User: The target is a helix-turn-helix domain-containing protein from Gammaproteobacteria, possibly just one domain of it.

Target sequence: MNVRESSLIAYDTLKTADLGRQEKQVLAGVALLIRTGQHTDGWVSRRQIAQLTGLETSTVAARTNSLIAAHRLVESEELTPCPVTGRNVHKVGLPASGGRAAA

Starting nanobody: QVQLQESGGGLVQPGGSLRLSCIASGRTDSILARGWFRQVPGKERTFVSGIFINNDRPYYVNSVKGRFTISRDRAKNTVYLQMNSLKPEDTAVYYCAAMMDVALDFYWGQGTQVTVSS

In silico complex, binder last:
């Protein structure tokens, strides 16, 4: 597979031009939590996202569900404790890291 | 293709202030967040402060809250980090960063040294 064709497919599937403002902010929040070590094996809670972004909890829930449906986020199968609330929740993460193997 | 250029680092005494600047050029319309990381030799680069582009919401690590302020000048494509009440522990190379919307990857500047000592 040449780099141009692979890049075009990955570019189109990862492009955020069609995402709403709050969806982009949620994605950035997830990436930042992961980059700063505020995650467990790539998983973060919706309450962590809300605290970081300042979005209301209900907004974060709705935006993460939309992003999961759009395959921009994944939801965990396991319930694990949220570091903010202590409740066992399904967490969210970025799609498999191998998807960023450009070139 | 985003280029980031920092300025404003230097030597300052404890309790002093510095303002870092970071100008972005190139394809800046794909940036989701901008911010600052810092690195002490031999250690990993660590997050300091960021700002979300869509609503200018700032975020700070606890160790700098109340002392550092991040802000943005949209017309100049510039992000600032106002650093007040500087401590020796703030000594590091400061990197400006941009998080991109395509792969959520980061572009980095070349770094600017901040040294806080008597």
């Amino acid at each position: 597979m040449n780099v141009r064709e692979s890049s075009l497919i990955a570019y189109d599937t990862l492009k955020t031009a069609d995402l709403g403002r709050q969806e982009k902010q949620v994605l950035a929040g997830v990436a930042l939590l992961i980059r700063t070590g505020q995650h467990t094996d790539g998983w973060v809670s919706r309450r962590q996202i809300a605290q970081l972004t300042g979005l209301e909890t209900s907004t974060v829930a709705a935006r993460t569900n939309s992003l999961i449906a759009a395959h921009r986020l994944v939801e965990s199968e396991e319930l694990t404790p949220c570091p903010v609330t202590g409740r066992n929740v399904h967490k969210v993460g970025l799609p498999a890291s191998g998807g960023r193997a450009a070139a | 293709q985003v280029q980031l250029q920092e300025s404003g680092g230097g030597l300052v005494q404890p309790g002093g202030s510095l303002r870092l600047s970071c100008i972005a050029s190139g394809r800046t319309d794909s940036i989701l967040a901008r911010g600052w990381f810092r690195q002490v030799p031999g250690k990993e680069r660590t997050f300091v402060s960021g700002i979300f582009i869509n609503n200018d919401r700032p975020y700070y690590v606890n160790s700098v809250k109340g002392r550092f302020t991040i802000s943005r000048d949209r017309a100049k494509n510039t992000v600032y980090l106002q650093m007040n009440s500087l401590k020796p522990e703030d000594t590091a190379v400061y990197y400006c960063a941009a998080m991109m919307d395509v792969a959520l990857d980061f572009y980095w500047g070349q770094g600017t040294q901040v040294t806080v000592s008597s």

Where is the binding site?

Model: It is mostly helical. With each chain numbered sequentially, the target presents a nonpolar patch of Leu27, Ala28, Ala31 and Leu32, flanked by Arg21, Lys24, Gln25, Arg35 and the stretch from Gln51 to Gly54. All structures and effects here are computed, not measured experimentally.

User: Would valine in place of the binder's Phe106 strengthen its grip?

Model: No, the predicted grip weakens sharply. Phe106, in CDR3, rests against the target's Arg35, and with valine no reliable binding arrangement emerges. Valine may be too small to replace the ring.

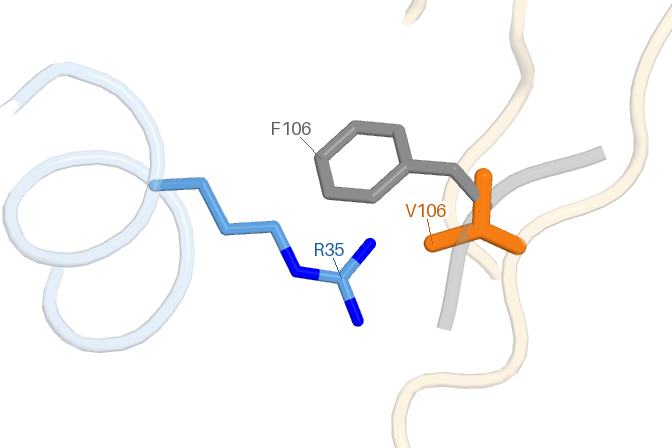
Valine in place of Phe106 near Arg35, with the old side chain gray, the new one orange and target residues blue. Throughout, dashed lines are the polar contacts of just the one model drawn; the text goes by what most predictions agree on, which may be fewer bonds.

User: Should I expect methionine in place of the binder's Leu104 to boost binding?

Model: No, expect a decline. Both side chains touch the target's Leu27, Ala31 and Leu94, but the binder shifts, and CDR2 loses contacts with the target's Arg21, Gln25 and Gly29. Branched leucine may seat CDR3 better than flexible methionine.

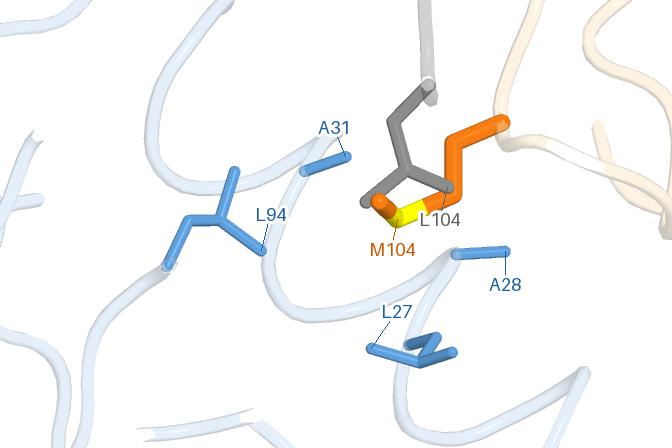
Methionine in place of Leu104, with the target's Leu27, Ala28, Ala31 and Leu94.

User: Identify the impact of tyrosine in place of the binder's Phe106.

Model: Predicted binding strength decreases. Either ring lies against the target's Arg35, so the contacts don't explain the drop.

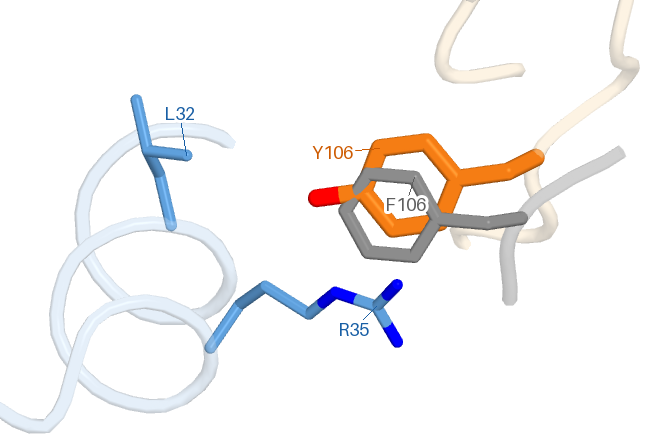
Tyrosine in place of Phe106, with the target's Leu32 and Arg35.

User: True or false: aspartate in place of the binder's Asn55 would favor binding.

Model: True, by prediction, and this candidate becomes the baseline. The CDR2 residue keeps its hydrogen bond to the target's Gln25, though neighboring Asn54 loses one to the backbone of the target's Arg21. A negative charge may suit this positively charged edge, but no new salt bridge appears.

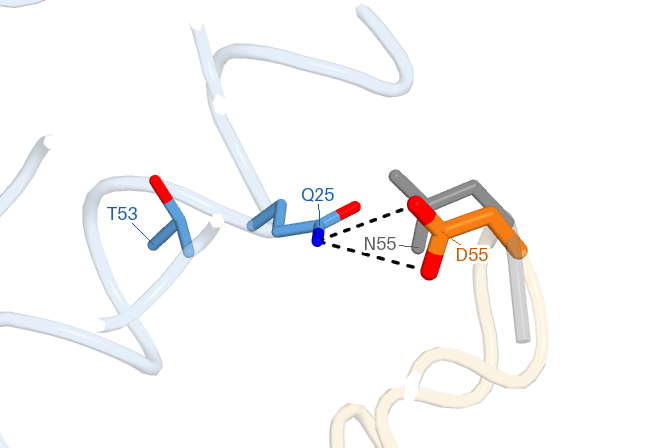
Aspartate in place of Asn55, with the target's Gln25 and Thr53.

User: Good or bad for binding: isoleucine in place of the binder's Ala103?

Model: Neither, in the predictions, so the baseline stays. Neither side chain steadily touches the target. The binder shifts, gaining a hydrogen bond to the target's Arg21 and a salt bridge from its own Asp105 to the target's Arg35, while its Phe37 and Trp108 leave that arginine. These changes may cancel.

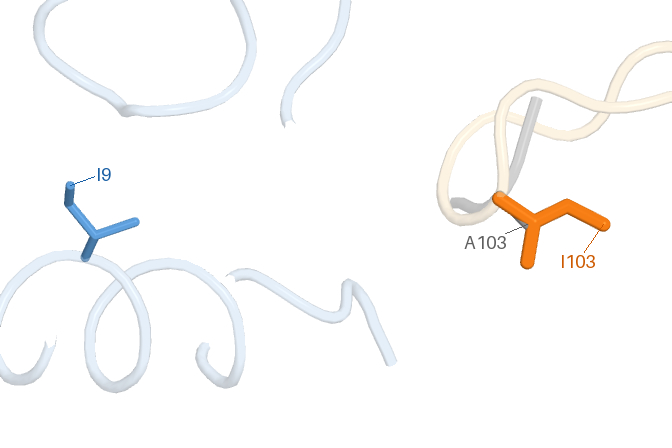
Isoleucine in place of Ala103, with the target's Ile9.

User: Would histidine in place of the binder's Asp105 tighten its hold?

Model: No, the modelled hold becomes much weaker. Neither residue makes a lasting target contact, yet the binder moves, and CDR2 loses contact with the target's Gly29 and a hydrogen bond to its Leu52 backbone. Aspartate may help indirectly, through CDR3's shape or charge.

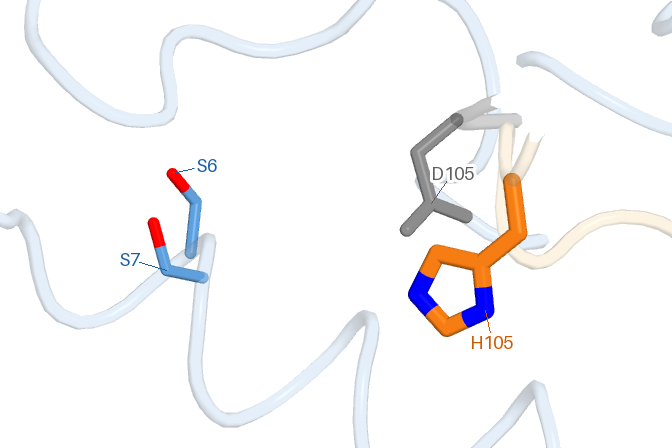
Histidine in place of Asp105, with the target's Ser6 and Ser7.

User: Should I expect a boost from tryptophan in place of the binder's Leu32?

Model: No, expect a steep decline. This CDR1 leucine nestles against the target's Lys24 and Ala28, whereas tryptophan yields no dependable complex. The space may be too tight for its rings.

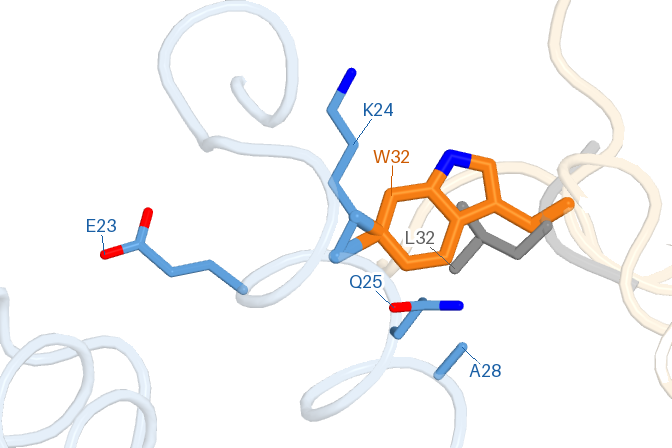
Tryptophan in place of Leu32, with the target's Glu23, Lys24, Gln25 and Ala28.

User: Identify the impact of isoleucine in place of the binder's Asp55.

Model: Computed binding strength falls greatly. Isoleucine touches the target's Gln25 but cannot hydrogen-bond to it with its side chain, as both asparagine and aspartate do. The binder also shifts, shedding contacts with the target's Arg21, Lys24 and Arg35. That polar link probably helps position it.

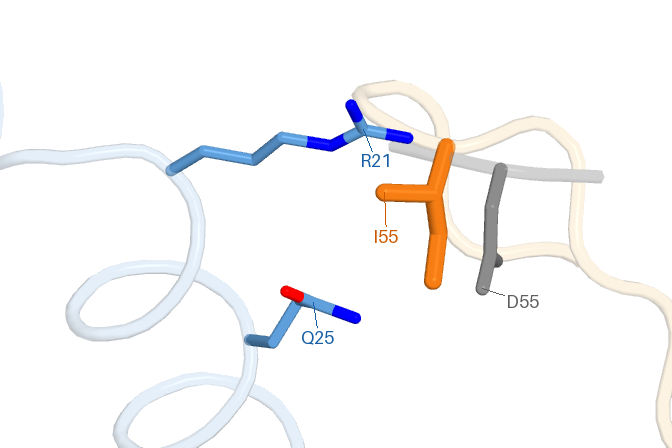
Isoleucine in place of Asp55, with the target's Arg21 and Gln25.

User: True or false: serine in place of the binder's Leu32 would favor binding.

Model: False; it is predicted to disfavor binding strongly. Leucine's fit against the target's Lys24 and Ala28 gives way to an uncertain placement of the binder. With both larger and smaller replacements faring poorly, a medium-sized nonpolar side chain seems important.

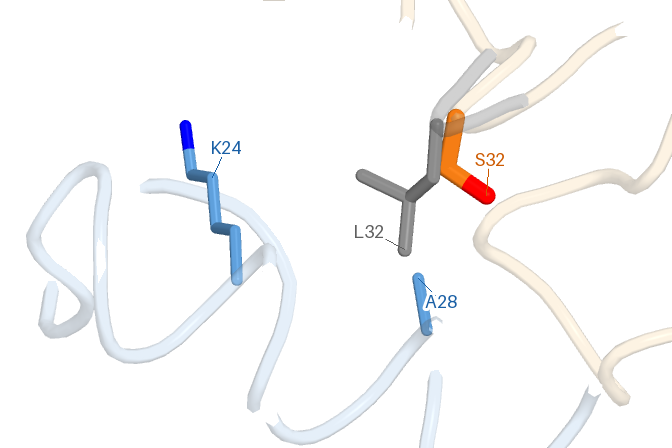
Serine in place of Leu32, with the target's Lys24 and Ala28.

User: Good or bad for binding: tryptophan in place of the binder's Phe106?

Model: Good, as modelled, and it joins Asp55 in the baseline. Where phenylalanine lies on the target's Arg35, tryptophan just grazes the target's Leu32. In the framework, Arg45 gains a backbone hydrogen bond to that arginine, while Trp108 loses contact with it. The benefit may come from this rearrangement.

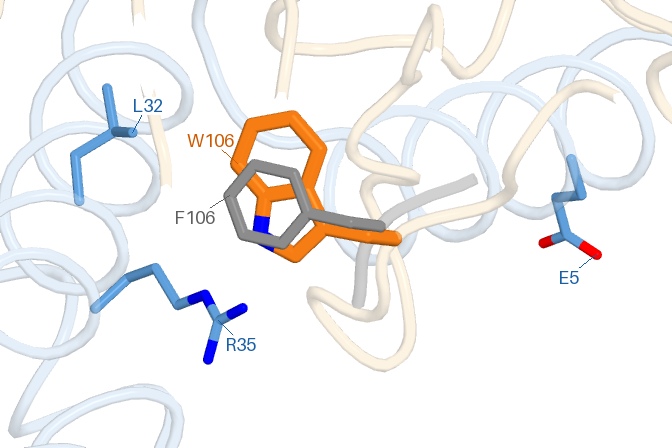
Tryptophan in place of Phe106, with the target's Glu5, Leu32 and Arg35.

User: Would phenylalanine in place of the binder's Met99 strengthen the grip?

Model: No, the predicted grip weakens. Both CDR3 side chains cover the target's Ala28 and Ala31. The binder's Trp106 gains contact with the target's Arg35, but the binder's Leu32 leaves Ala28, and hydrogen bonds to the target's Arg35 and Gln51 disappear. The rigid ring may crowd its neighbors.

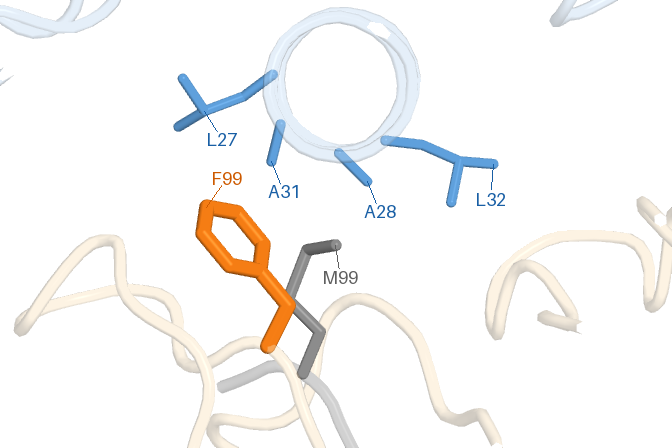
Phenylalanine in place of Met99, with the target's Leu27, Ala28, Ala31 and Leu32.

User: Should I expect isoleucine in place of the binder's Phe52 to improve binding?

Model: No, expect a large loss. This CDR2 ring spans the target's Gln25, Ala28, Gly29, Leu52 and Thr53, while isoleucine reaches only the first two. Hydrogen bonds to the target's Arg35 and Gln51 also go. A broad, flat side chain apparently bridges this surface better.

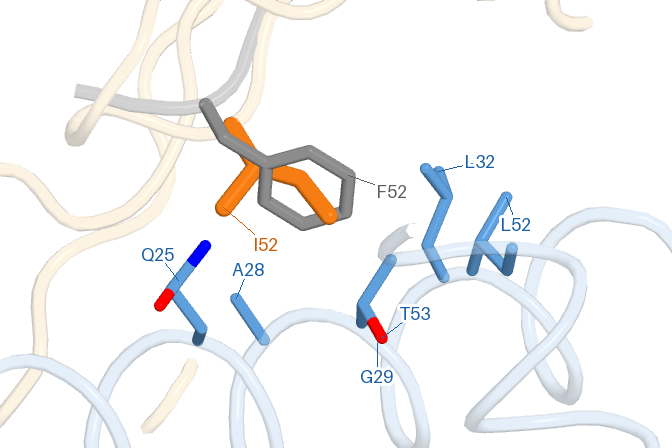
Isoleucine in place of Phe52, with the target's Gln25, Ala28, Gly29, Leu32, Leu52 and Thr53.

User: Identify the impact of valine in place of the binder's Asn54.

Model: Modelled binding strength decreases. Valine gives up asparagine's hydrogen bond to the target's Gln25, while adding contact with its Lys24 and a backbone hydrogen bond to its Arg21. The binder's Asp101 gains a hydrogen bond to the target's Thr16, but its Arg45 loses one to Arg35, and its Phe52 leaves the target's Gln25 and Thr53. The losses seem to outweigh the gains.

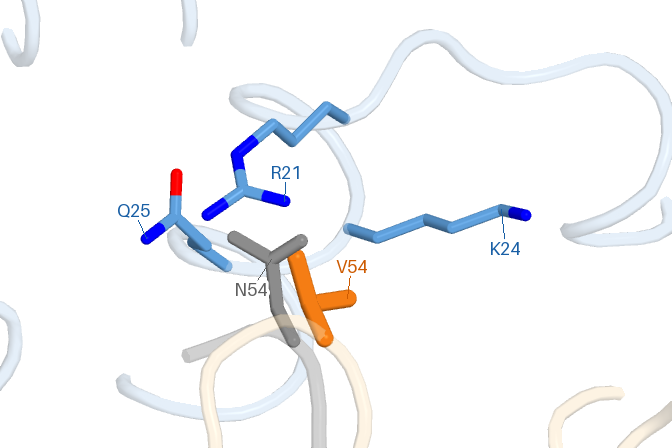
Valine in place of Asn54, with the target's Arg21, Lys24 and Gln25.

User: True or false: histidine in place of the binder's Trp106 would favor binding.

Model: False; predicted binding suffers badly. Tryptophan only brushes the target's Leu32, yet histidine leaves no trustworthy bound arrangement. Taken with valine and tyrosine, this suggests a preference for a large ring system with a mostly nonpolar surface.

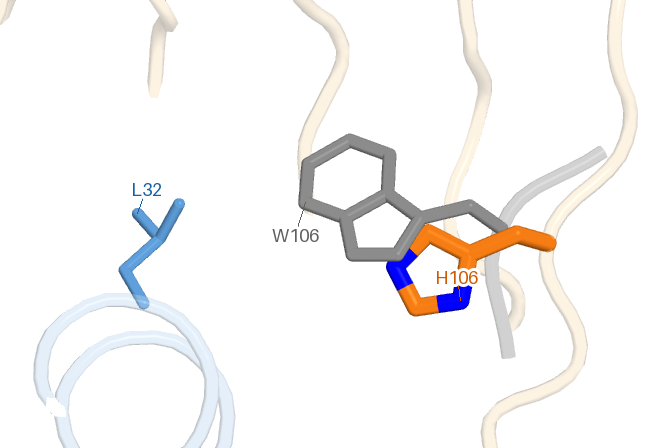
Histidine in place of Trp106, overlaid on the baseline's pose, with the target's Leu32.

User: Good or bad for binding: aspartate in place of the binder's Leu32?

Model: Very bad, computationally. Leucine's contacts with the target's Lys24 and Ala28 are replaced by no convincing docked structure. Despite the nearby lysine, a charge seems a poor substitute for nonpolar packing.

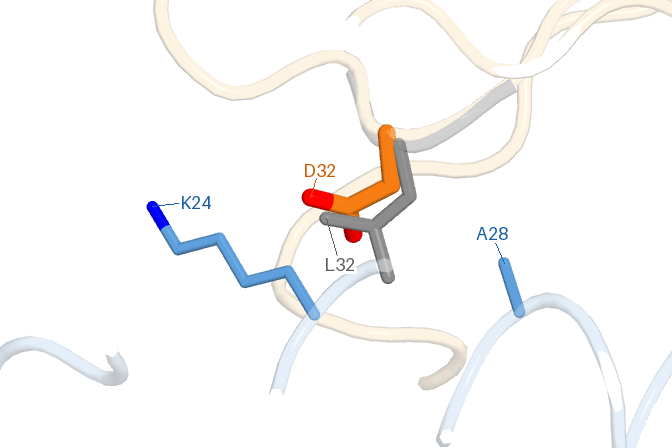
Aspartate in place of Leu32, overlaid on the baseline's pose, with the target's Lys24 and Ala28.

User: Would valine in place of the binder's Ala33 strengthen the hold?

Model: Yes, the predicted hold strengthens, and the mutation is kept. This CDR1 alanine has no steady target contact, while valine lightly touches the target's Ala28. The binder's Phe52 loses contact with the target's Thr53. Valine may fill a small gap, though the contacts explain little.

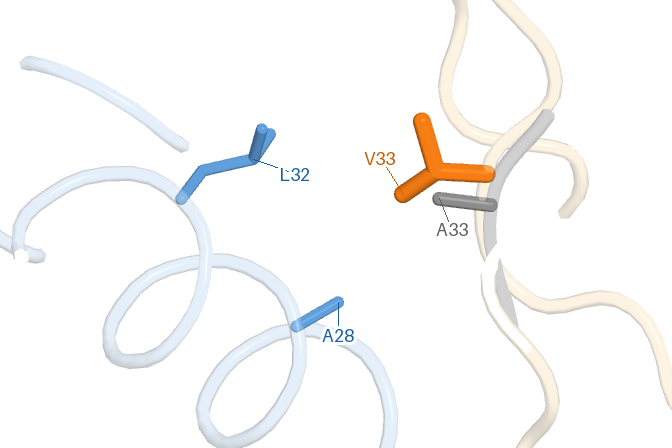
Valine in place of Ala33, with the target's Ala28 and Leu32.

User: Which design is best overall?

Model: The one combining Val33, Asp55 and Trp106, predicted to bind far better than the start, with a confidently modelled interface.

Final sequence: QVQLQESGGGLVQPGGSLRLSCIASGRTDSILVRGWFRQVPGKERTFVSGIFINDDRPYYVNSVKGRFTISRDRAKNTVYLQMNSLKPEDTAVYYCAAMMDVALDWYWGQGTQVTVSS

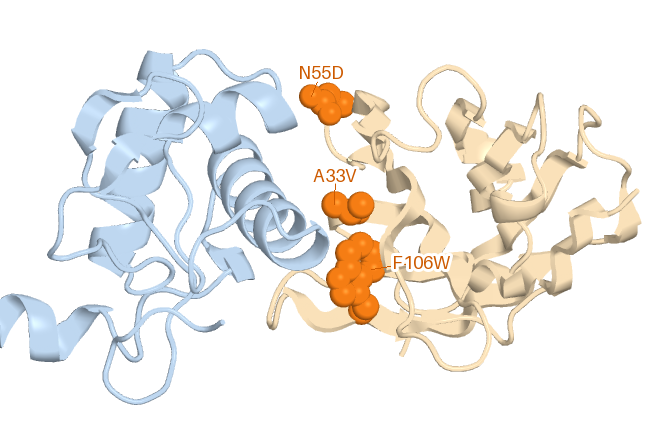
The final complex, with the target pale blue, the binder pale orange and the side chains that differ from the start as orange spheres.

User: What does this target want from a binder?

Model: The predictions favor well-fitted nonpolar side chains over the target's helical patch around Ala28 and Ala31: in the binder, leucine at 32 and 104, valine at 33, phenylalanine at 52, methionine at 99 and tryptophan at 106.

At the rim, they favor polar residues, with the binder's Asn54 beside the target's Arg21 and its Asp55 hydrogen-bonded to Gln25. The binder's Arg57 bonds to the target's backbone from Gln51 to Thr53, its Asp101 pairs with Lys24, and its framework meets Arg35, though no mutation tests these directly.

They argue against resizing or charging the binder's Leu32, shrinking the rings at 52 or 106, putting tyrosine at 106, stiffening 99, making 104 more flexible, or turning 54 or 55 nonpolar. They also favor keeping Asp105, even without a steady target contact.